The target is a bacterial ferredoxin: MNDTLNPKDTPVDTTTLPVIAANLGIGKLVRHIFLCADATKPKCAGKEASNEVWEHLKKRLAGSGLMAGDQCTFRTKANCLRVCEHGPIAVVYPDGIWYHSVTKEVVDRIVDEHLAGGKPVAEYVFAVNPLNRNGE

The starting design is a 68-residue helical minibinder: SSDDELDAAFKATFEAAKNSKDPDIRIIYEYFKDAFAGIPKDDDDYEDAKRGFVANYIMILKRKAAAQ

Folding the sequences together gives this model.
């Protein structure tokens, strides 16, 4: 059942890792958004345009209060999410919710409605593939 | 320092994730591996990705532990 938590599968001391995470302000992650931006193979959207959306996402999250506390949300610039049409593309984990056409305006709705409010922005969702709920 | 703690936690968790058979850890590892390939190491986004990886690794472990 719980095989991936076996100490032999990870050399990290799992009793101290939560303390370290708390000291670093990362212990209460609830969601992570990946945005495909500034791709090394810019076949779908211009690098500059997608990077502007990425910078906007960072700014919105920094100002939202979502990067701290009990609803900690992080973001990472993805290089290639393997979907090269209707970009920019984003995915939110653990929900596994994939968004297309992620403009600055769509970012605002994702932050407000999904990341803060718990309700995916349905008109821009094109796939759902959540991480597993454990032990059940 | 907090930078040293992050670097140590990242190196340990990333190496453990590289060899993990857990499908959720595999997914997260591959996304971050791809992200690191696209971000210059001296970019603040790179350091944020290290934090993001450690945070996701812990989140997955907590979700698995809650299933006991």
């Amino acid at each position: 059942m719980n095989d991936t938590l076996n100490p032999k599968d990870t050399p990290v001391d799992t009793t101290t890792l939560p303390v370290i995470a708390a000291n670093l302000g990362i212990g209460k992650l609830v969601r992570h958004i990946f945005l495909c931006a500034d791709a090394t193979k810019p076949k779908c959207a211009g690098k500059e345009a997608s990077n502007e959306v990425w910078e906007h996402l960072k700014k919105r999250l920094a100002g939202s209060g979502l990067m701290a506390g009990d609803q900690c949300t992080f973001r990472t610039k993805a290089n290639c999410l393997r979907v090269c049409e209707h970009g920019p593309i984003a995915v939110v984990y653990p929900d596994g919710i994939w968004y297309h056409s992620v403009t600055k305006e769509v970012v605002d709705r994702i932050v407000d409605e999904h990341l803060a409010g718990g309700k995916p922005v349905a008109e821009y969702v094109f796939a759902v593939n959540p991480l597993n709920r454990n032990g059940e | 320092s907090s930078d040293d703690e992050l670097d140590a936690a990242f190196k340990a968790t990333f190496e453990a994730a590289k060899n993990s058979k857990d499908p959720d850890i595999r997914i997260i590892y591959e996304y971050f591996k791809d992200a690191f390939a696209g971000i210059p190491k001296d970019d603040d986004d790179y350091e944020d990705a290290k934090r993001g990886f450690v945070a996701n690794y812990i989140m997955i472990l907590k979700r698995k532990a809650a299933a006991q």

The site on the target includes a greasy helical patch (Leu17, Ala21, Leu24), strands carrying His32, Phe34, Tyr93 and Trp98, and loops bearing Ile26, Leu29 and Leu131. The basic side chains Lys58, Arg75 and Lys77 lie along another part of it. All structures and binding effects here are computed, and none is measured. Each mutant carries swaps in the binder and is compared with the reference, the best design so far, which is initially the starting design.

What does K64Y do in the binder's third helix?

Result: It is predicted to impair binding. Lys64 only grazes target Asn134, and the tyrosine finds no lasting partner. The binder also loses contact with target Val12 and Asn134 through Ala12 and Ala67, so the ring may unsettle the edge of the interface.

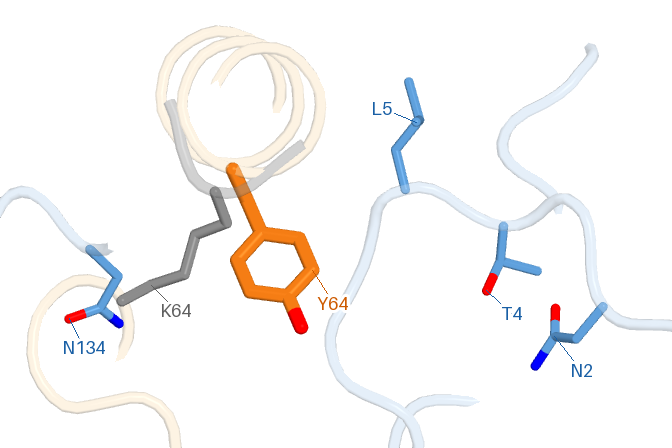
K64Y near target Asn2, Thr4, Leu5 and Asn134, with the old side chain gray, the new one orange and target residues blue. Each close-up shows one of several predicted models, with close polar atoms joined by dashes; the text goes by what most predictions agree on, which may be fewer bonds.

How does D48N fare in the same helix?

Result: The swap is predicted to impair binding severely. Asp48 forms a salt bridge with target Arg75, and the mutant cannot be placed on the target with confidence. Asparagine keeps the size but drops the charge, which suggests that the charge is what matters.

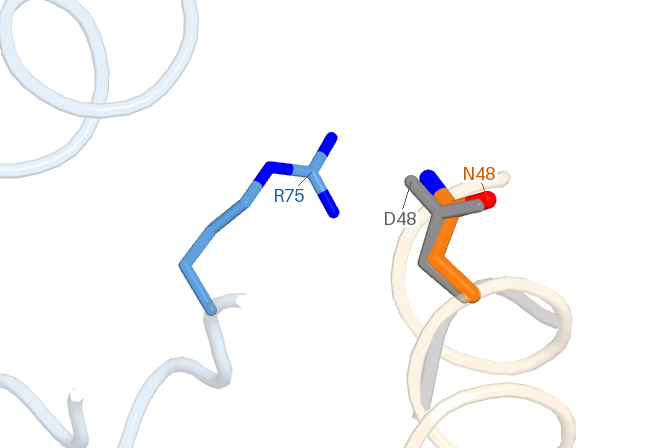
D48N laid onto the reference's pose, beside target Arg75.

What about A16K + I28L, in the first and second helices?

Result: Together they are predicted to impair binding greatly, leaving no reliable model of the complex. Ala16 has no stable target contact, whereas Ile28 rests against target Tyr93 and Leu131. Changing the branching there could spoil a close fit, though the pair cannot separate the two effects.

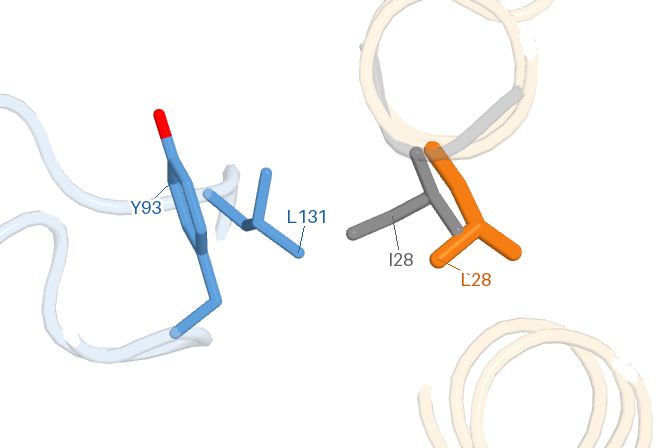
I28L overlaid on the reference's pose, with target Tyr93 and Leu131.

What happens with D22S + R51P?

Result: This mutant is predicted to impair binding sharply, and its placement is uncertain. Binder Asp22 sits in a loop with no regular target partner, while Arg51 lies against target Ile26 and Phe74. Proline removes that long side chain and may distort the third helix, but either swap could contribute.

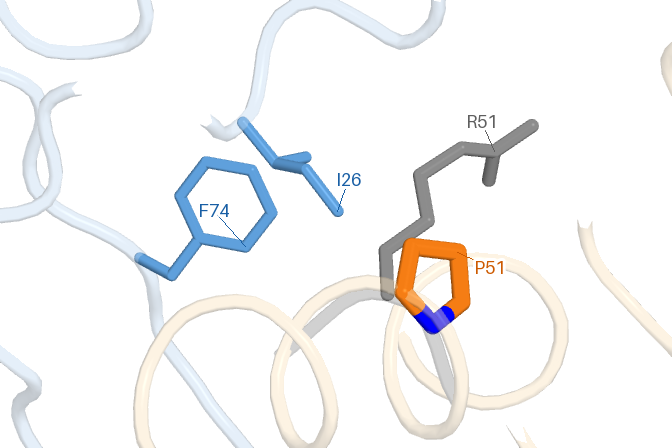
R51P laid onto the reference's pose, near target Ile26 and Phe74.

And L6E + L61Q, in the first and third helices?

Result: These swaps are predicted to impair binding heavily, with no dependable docking. Binder Leu6 meets target Leu24, and Leu61 brushes target Thr14. Making both polar could cost hydrophobic contact or weaken the binder's fold, and the blame cannot be divided.

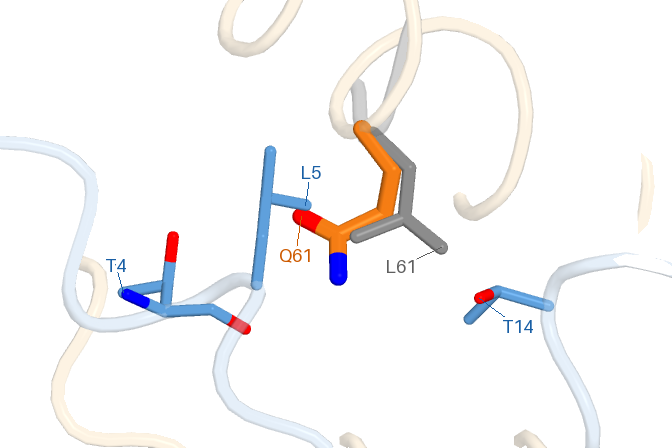
L61Q overlaid on the reference's pose, near target Thr4, Leu5 and Thr14.

What does P23I do at the start of the second helix?

Result: It is predicted to impair binding. Pro23's faint contact with target Asn132 disappears, and binder Ala12, Ile27 and Tyr31 lose target Val12, Tyr93 and Leu81, respectively. Proline often suits the start of a helix, so it may help position the residues that follow.

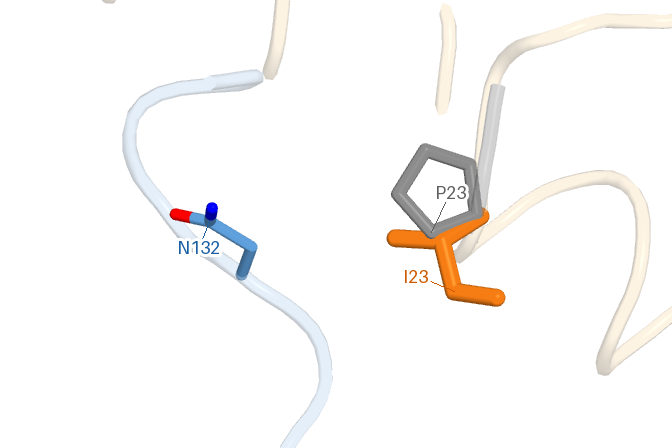
P23I beside target Asn132.

How does I60L compare, in the third helix?

Result: Predicted binding is about the same. Ile60 sits against target Leu131, which leucine only skims. Binder Ala55 gains target Phe74, while Ile27 loses target Tyr93 and Ile58 loses target Ala21. Either aliphatic shape seems acceptable, and the reference stays.

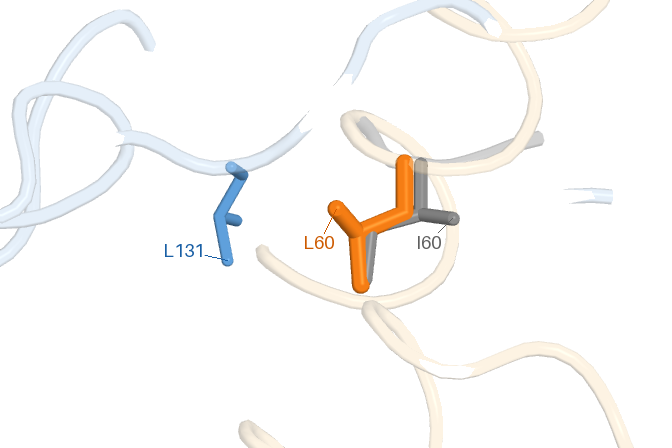
I60L next to target Leu131.

What about D22T, in the loop before the second helix?

Result: This swap is predicted to impair binding. Neither side chain holds a target contact, yet binder Ile28 loses target Leu131, Tyr31 loses target Leu81, and Asp34 loses its hydrogen bond to the backbone of target Cys80. The effect looks indirect, perhaps through how the loop sets up the helix.

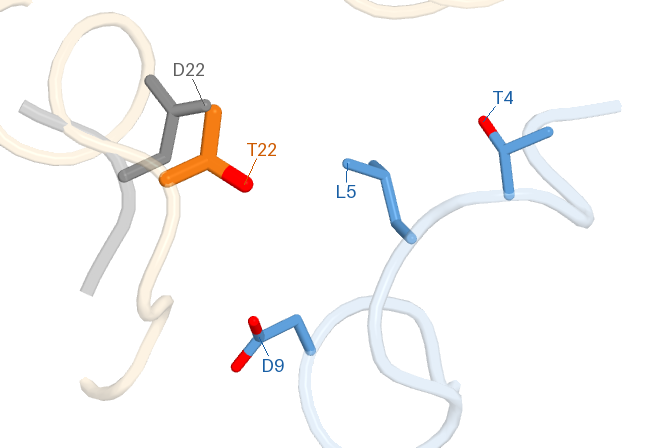
D22T with target Thr4, Leu5 and Asp9.

What does D34N do in the second helix?

Result: Binding is predicted to change little. Like Asp34, asparagine hydrogen-bonds to the backbone of target Asn79 and Cys80, and it adds packing against Cys80. Those bonds apparently need no charge, unlike the salt bridge at binder position 48. The reference keeps aspartate.

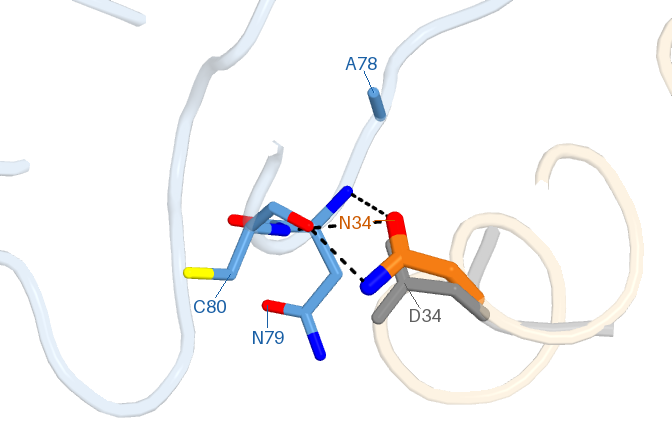
D34N beside target Ala78, Asn79 and Cys80.

How does I58V + A67K fare, both in the third helix?

Result: The pair leaves predicted binding essentially unchanged. Val58 keeps isoleucine's contacts with target Leu17 and Ala21 and adds Pro18, while Lys67 gives up alanine's contact with target Asn134. Binder Leu61 gains target Thr14 and Ala12 loses target Val12. These shifts may offset each other, and neither swap is kept.

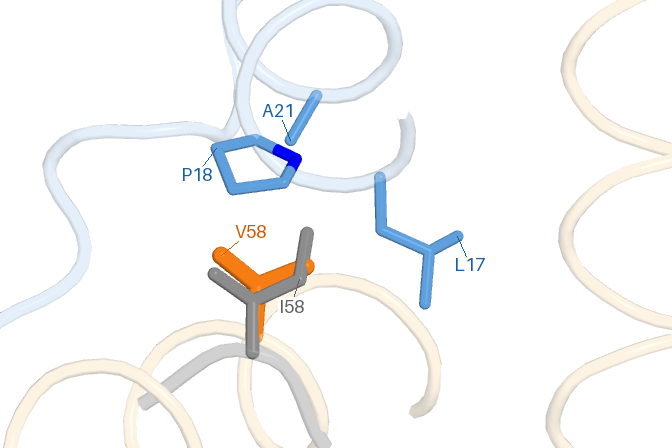
I58V against target Leu17, Pro18 and Ala21.

What happens with A16K + N56V?

Result: This mutant is predicted to improve binding and becomes the reference. Lys16, like alanine, has no stable target partner. Asn56 touches target Leu29 and hydrogen-bonds to target His32, whereas valine simply packs against His32. Binder Asp34 gains a salt bridge with target Arg82, although Ile27 loses target Tyr93 and both Ile27 and Ile28 lose target Leu131.

A nonpolar side chain may suit position 56 because burying an amide is costly, but neither swap is tested alone. Since Lys16 is tolerated here, I28L becomes the likelier culprit in the earlier pair.

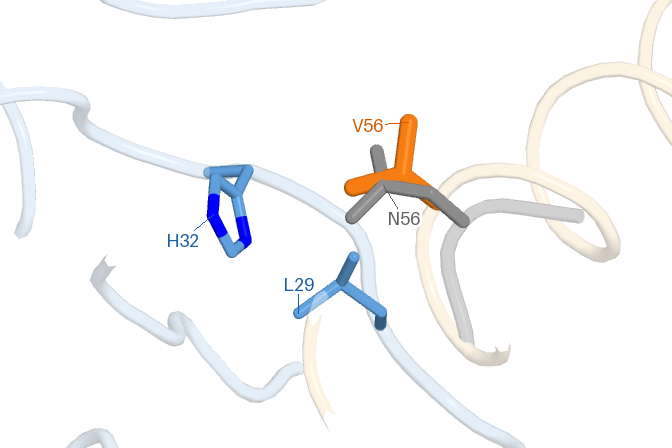
N56V beside target Leu29 and His32.

What does A9L do in the first helix?

Result: It is predicted to improve binding and joins the reference. Ala9 lightly touches target Leu17 and Ile20, and leucine extends that light contact to Leu24. The contacts change little, but a larger hydrophobic side chain plausibly covers this greasy patch better.

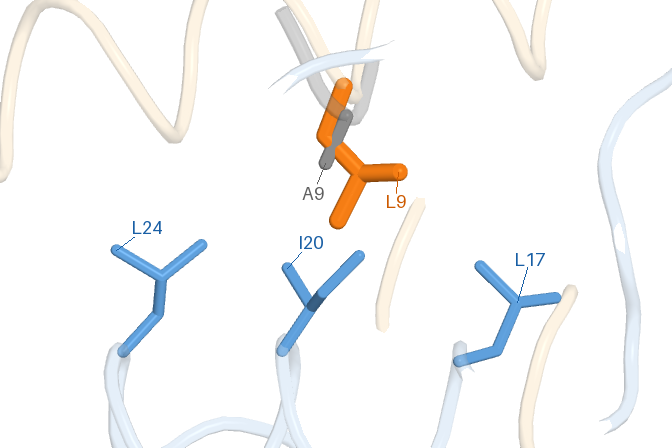
A9L facing target Leu17, Ile20 and Leu24.

What about E5R + D45I, in the first and third helices?

Result: The combination is predicted to impair binding drastically, and no trustworthy complex emerges. Glu5 only grazes target Leu24. Asp45 packs against and hydrogen-bonds to target Trp54 and forms salt bridges with target Lys58 and Lys77, despite the nearby like charge of target Glu55. Isoleucine can make none of those polar bonds, so it is the stronger suspect.

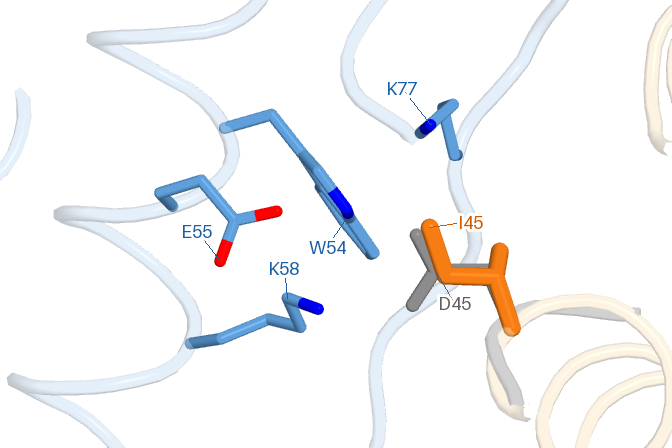
D45I laid onto the reference's pose, among target Trp54, Glu55, Lys58 and Lys77.

How does F32W fare in the second helix?

Result: It is predicted to impair binding severely. Tryptophan meets the same target residues as phenylalanine: His32, Phe34 and Thr76. Binder Leu9 gains target Ala21, but Asp24 loses packing on target Asn132, Ile28 loses target Phe34, and Asp34 loses a backbone hydrogen bond with target Asn79. The larger ring may nudge the helix out of place.

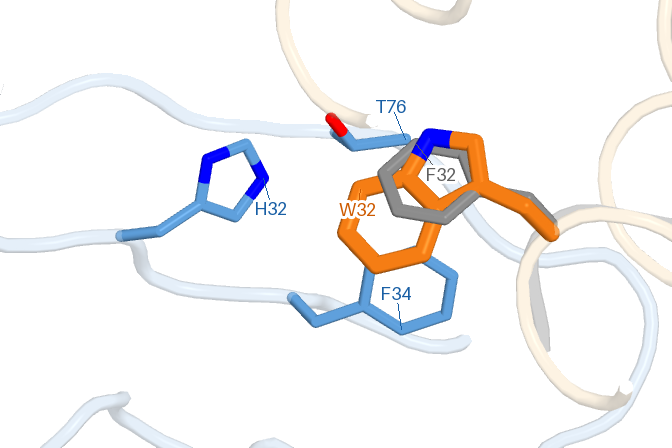
F32W against target His32, Phe34 and Thr76.

What does D45G do on its own?

Result: This swap is predicted to impair binding greatly, with no convincing placement on the target. Glycine removes the side chain that engages target Trp54, Lys58 and Lys77, and it may also loosen the helix. With no other swap involved, the loss traces to position 45.

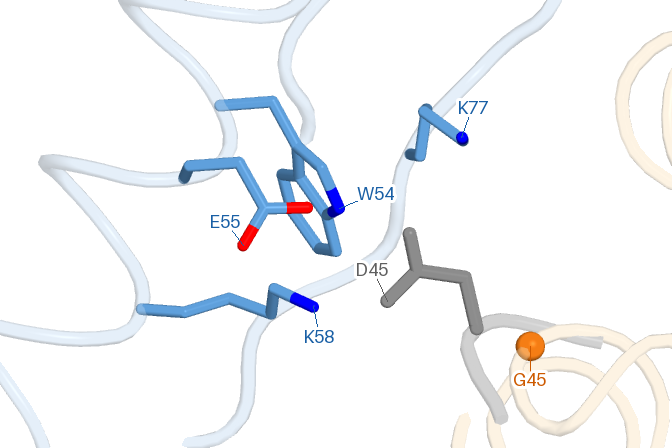
D45G near target Trp54, Glu55, Lys58 and Lys77.

And K16L, in the first helix?

Result: Predicted binding stays about level, and lysine is retained. In this reference Lys16 brushes target Pro11, while leucine finds no lasting contact, and binder Asp34 loses its backbone hydrogen bond with target Asn79. This tolerance hints that Val56 drives the earlier gain, without proving it.

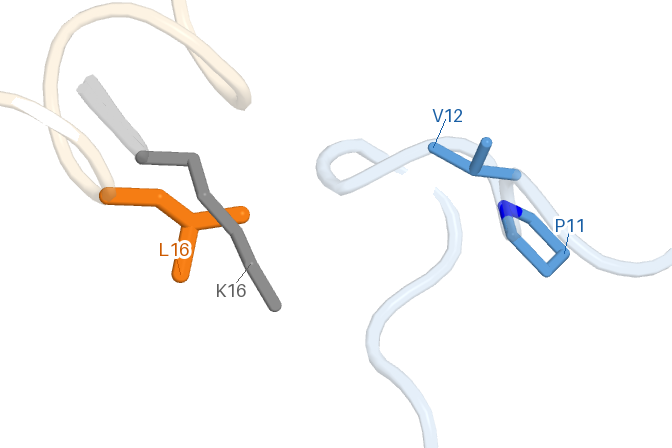
K16L near target Pro11 and Val12.

What happens with D45Q + I60W?

Result: Together they are predicted to impair binding sharply, and the binder's position is unresolved. Glutamine can hydrogen-bond but cannot replace Asp45's salt bridges to target Lys58 and Lys77. Tryptophan may also crowd target Leu131, where Ile60 rests. Every replacement of Asp45 removes its charge and comes with a large loss, which points to a need for that charge.

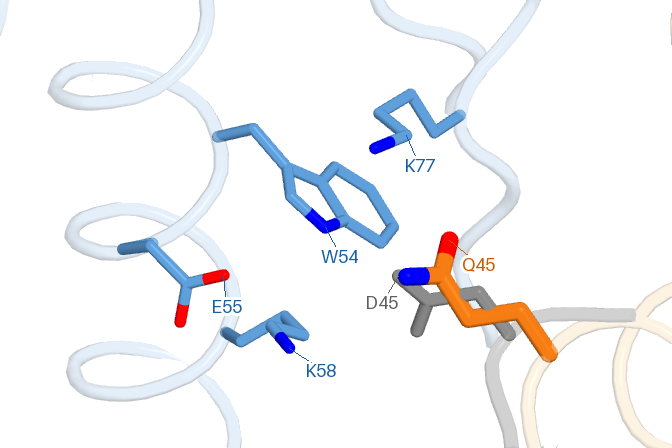
D45Q among target Trp54, Glu55, Lys58 and Lys77.

How does L6N compare, in the first helix?

Result: It is predicted to impair binding heavily. Asparagine still meets target Leu24, as leucine does, but binder Ile28 loses target Phe34, Val54 loses target Ile26, and Asp34 loses its backbone bond with target Asn79. Leu6 may support both the hydrophobic contact and the binder's own packing, which also fits the result for L6E + L61Q.

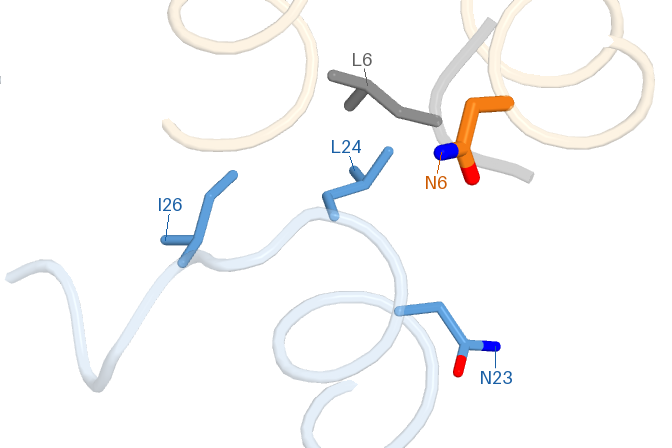
L6N near target Asn23, Leu24 and Ile26.

What does Y31H do in the second helix?

Result: The swap is predicted to improve binding and is kept. Tyr31 contacts target Phe34, Leu81, Tyr93 and Trp98. Histidine gives up Leu81, keeps the aromatic partners and forms a hydrogen bond to Tyr93, which tyrosine makes in the starting design but not in this reference.

Binder Leu9, Ile27 and Ile58 gain target Ala21, Tyr93 and Pro18, respectively. Meanwhile Ile28 loses target Phe34, Ile39 loses target Lys77, and Asp34 loses its backbone bond with target Asn79. The smaller polar ring may sit more comfortably in this aromatic pocket.

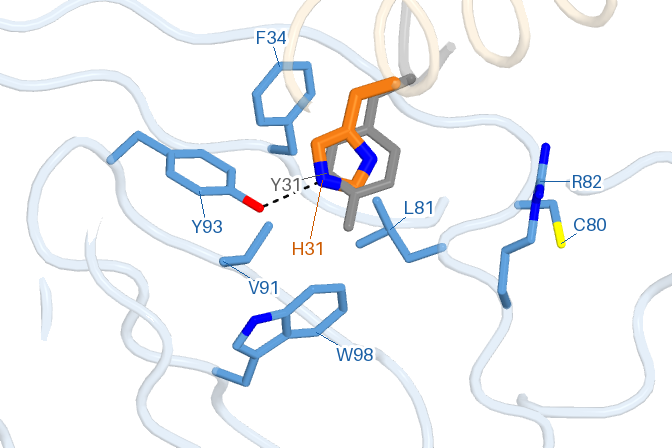
Y31H among target Phe34, Cys80, Leu81, Arg82, Val91, Tyr93 and Trp98.

The best design overall carries A9L + A16K + Y31H + N56V. It is predicted to bind far better than the starting design, and its interface is modelled with confidence: SSDDELDALFKATFEKAKNSKDPDIRIIYEHFKDAFAGIPKDDDDYEDAKRGFVAVYIMILKRKAAAQ

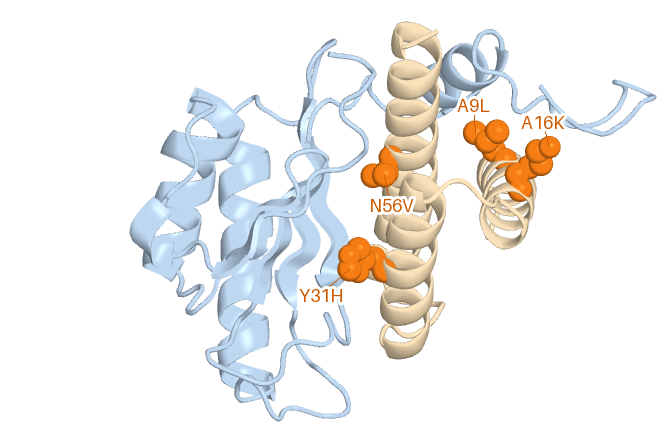
The final complex, with the target pale blue, the binder pale orange and the side chains that differ from the start as orange spheres.

What, then, does this target want from a binder? The predictions favor acidic side chains facing its basic ones, with binder Asp45 at target Lys58 and Lys77 and binder Asp48 at target Arg75. They favor leucine at binder positions 6 and 9, beside the greasy helix; in the final model Leu9 packs against target Leu17, Ile20, Ala21 and Leu24. At the strands they favor moderately sized rings, with binder His31 bonded to target Tyr93 and binder Phe32 against target His32, Phe34 and Thr76. Valine at binder position 56 and isoleucine at 28 also appear suitable, though that evidence comes from paired swaps.

Binder positions 16, 34, 58 and 60 seem to allow some variation. The predictions argue against removing the charge at 45 or 48, making position 6 polar, enlarging Phe32 to tryptophan or putting tyrosine at 64, and probably against proline at 51. They also favor keeping binder Asp22 and Pro23, which hardly meet the target but may position the helix that does.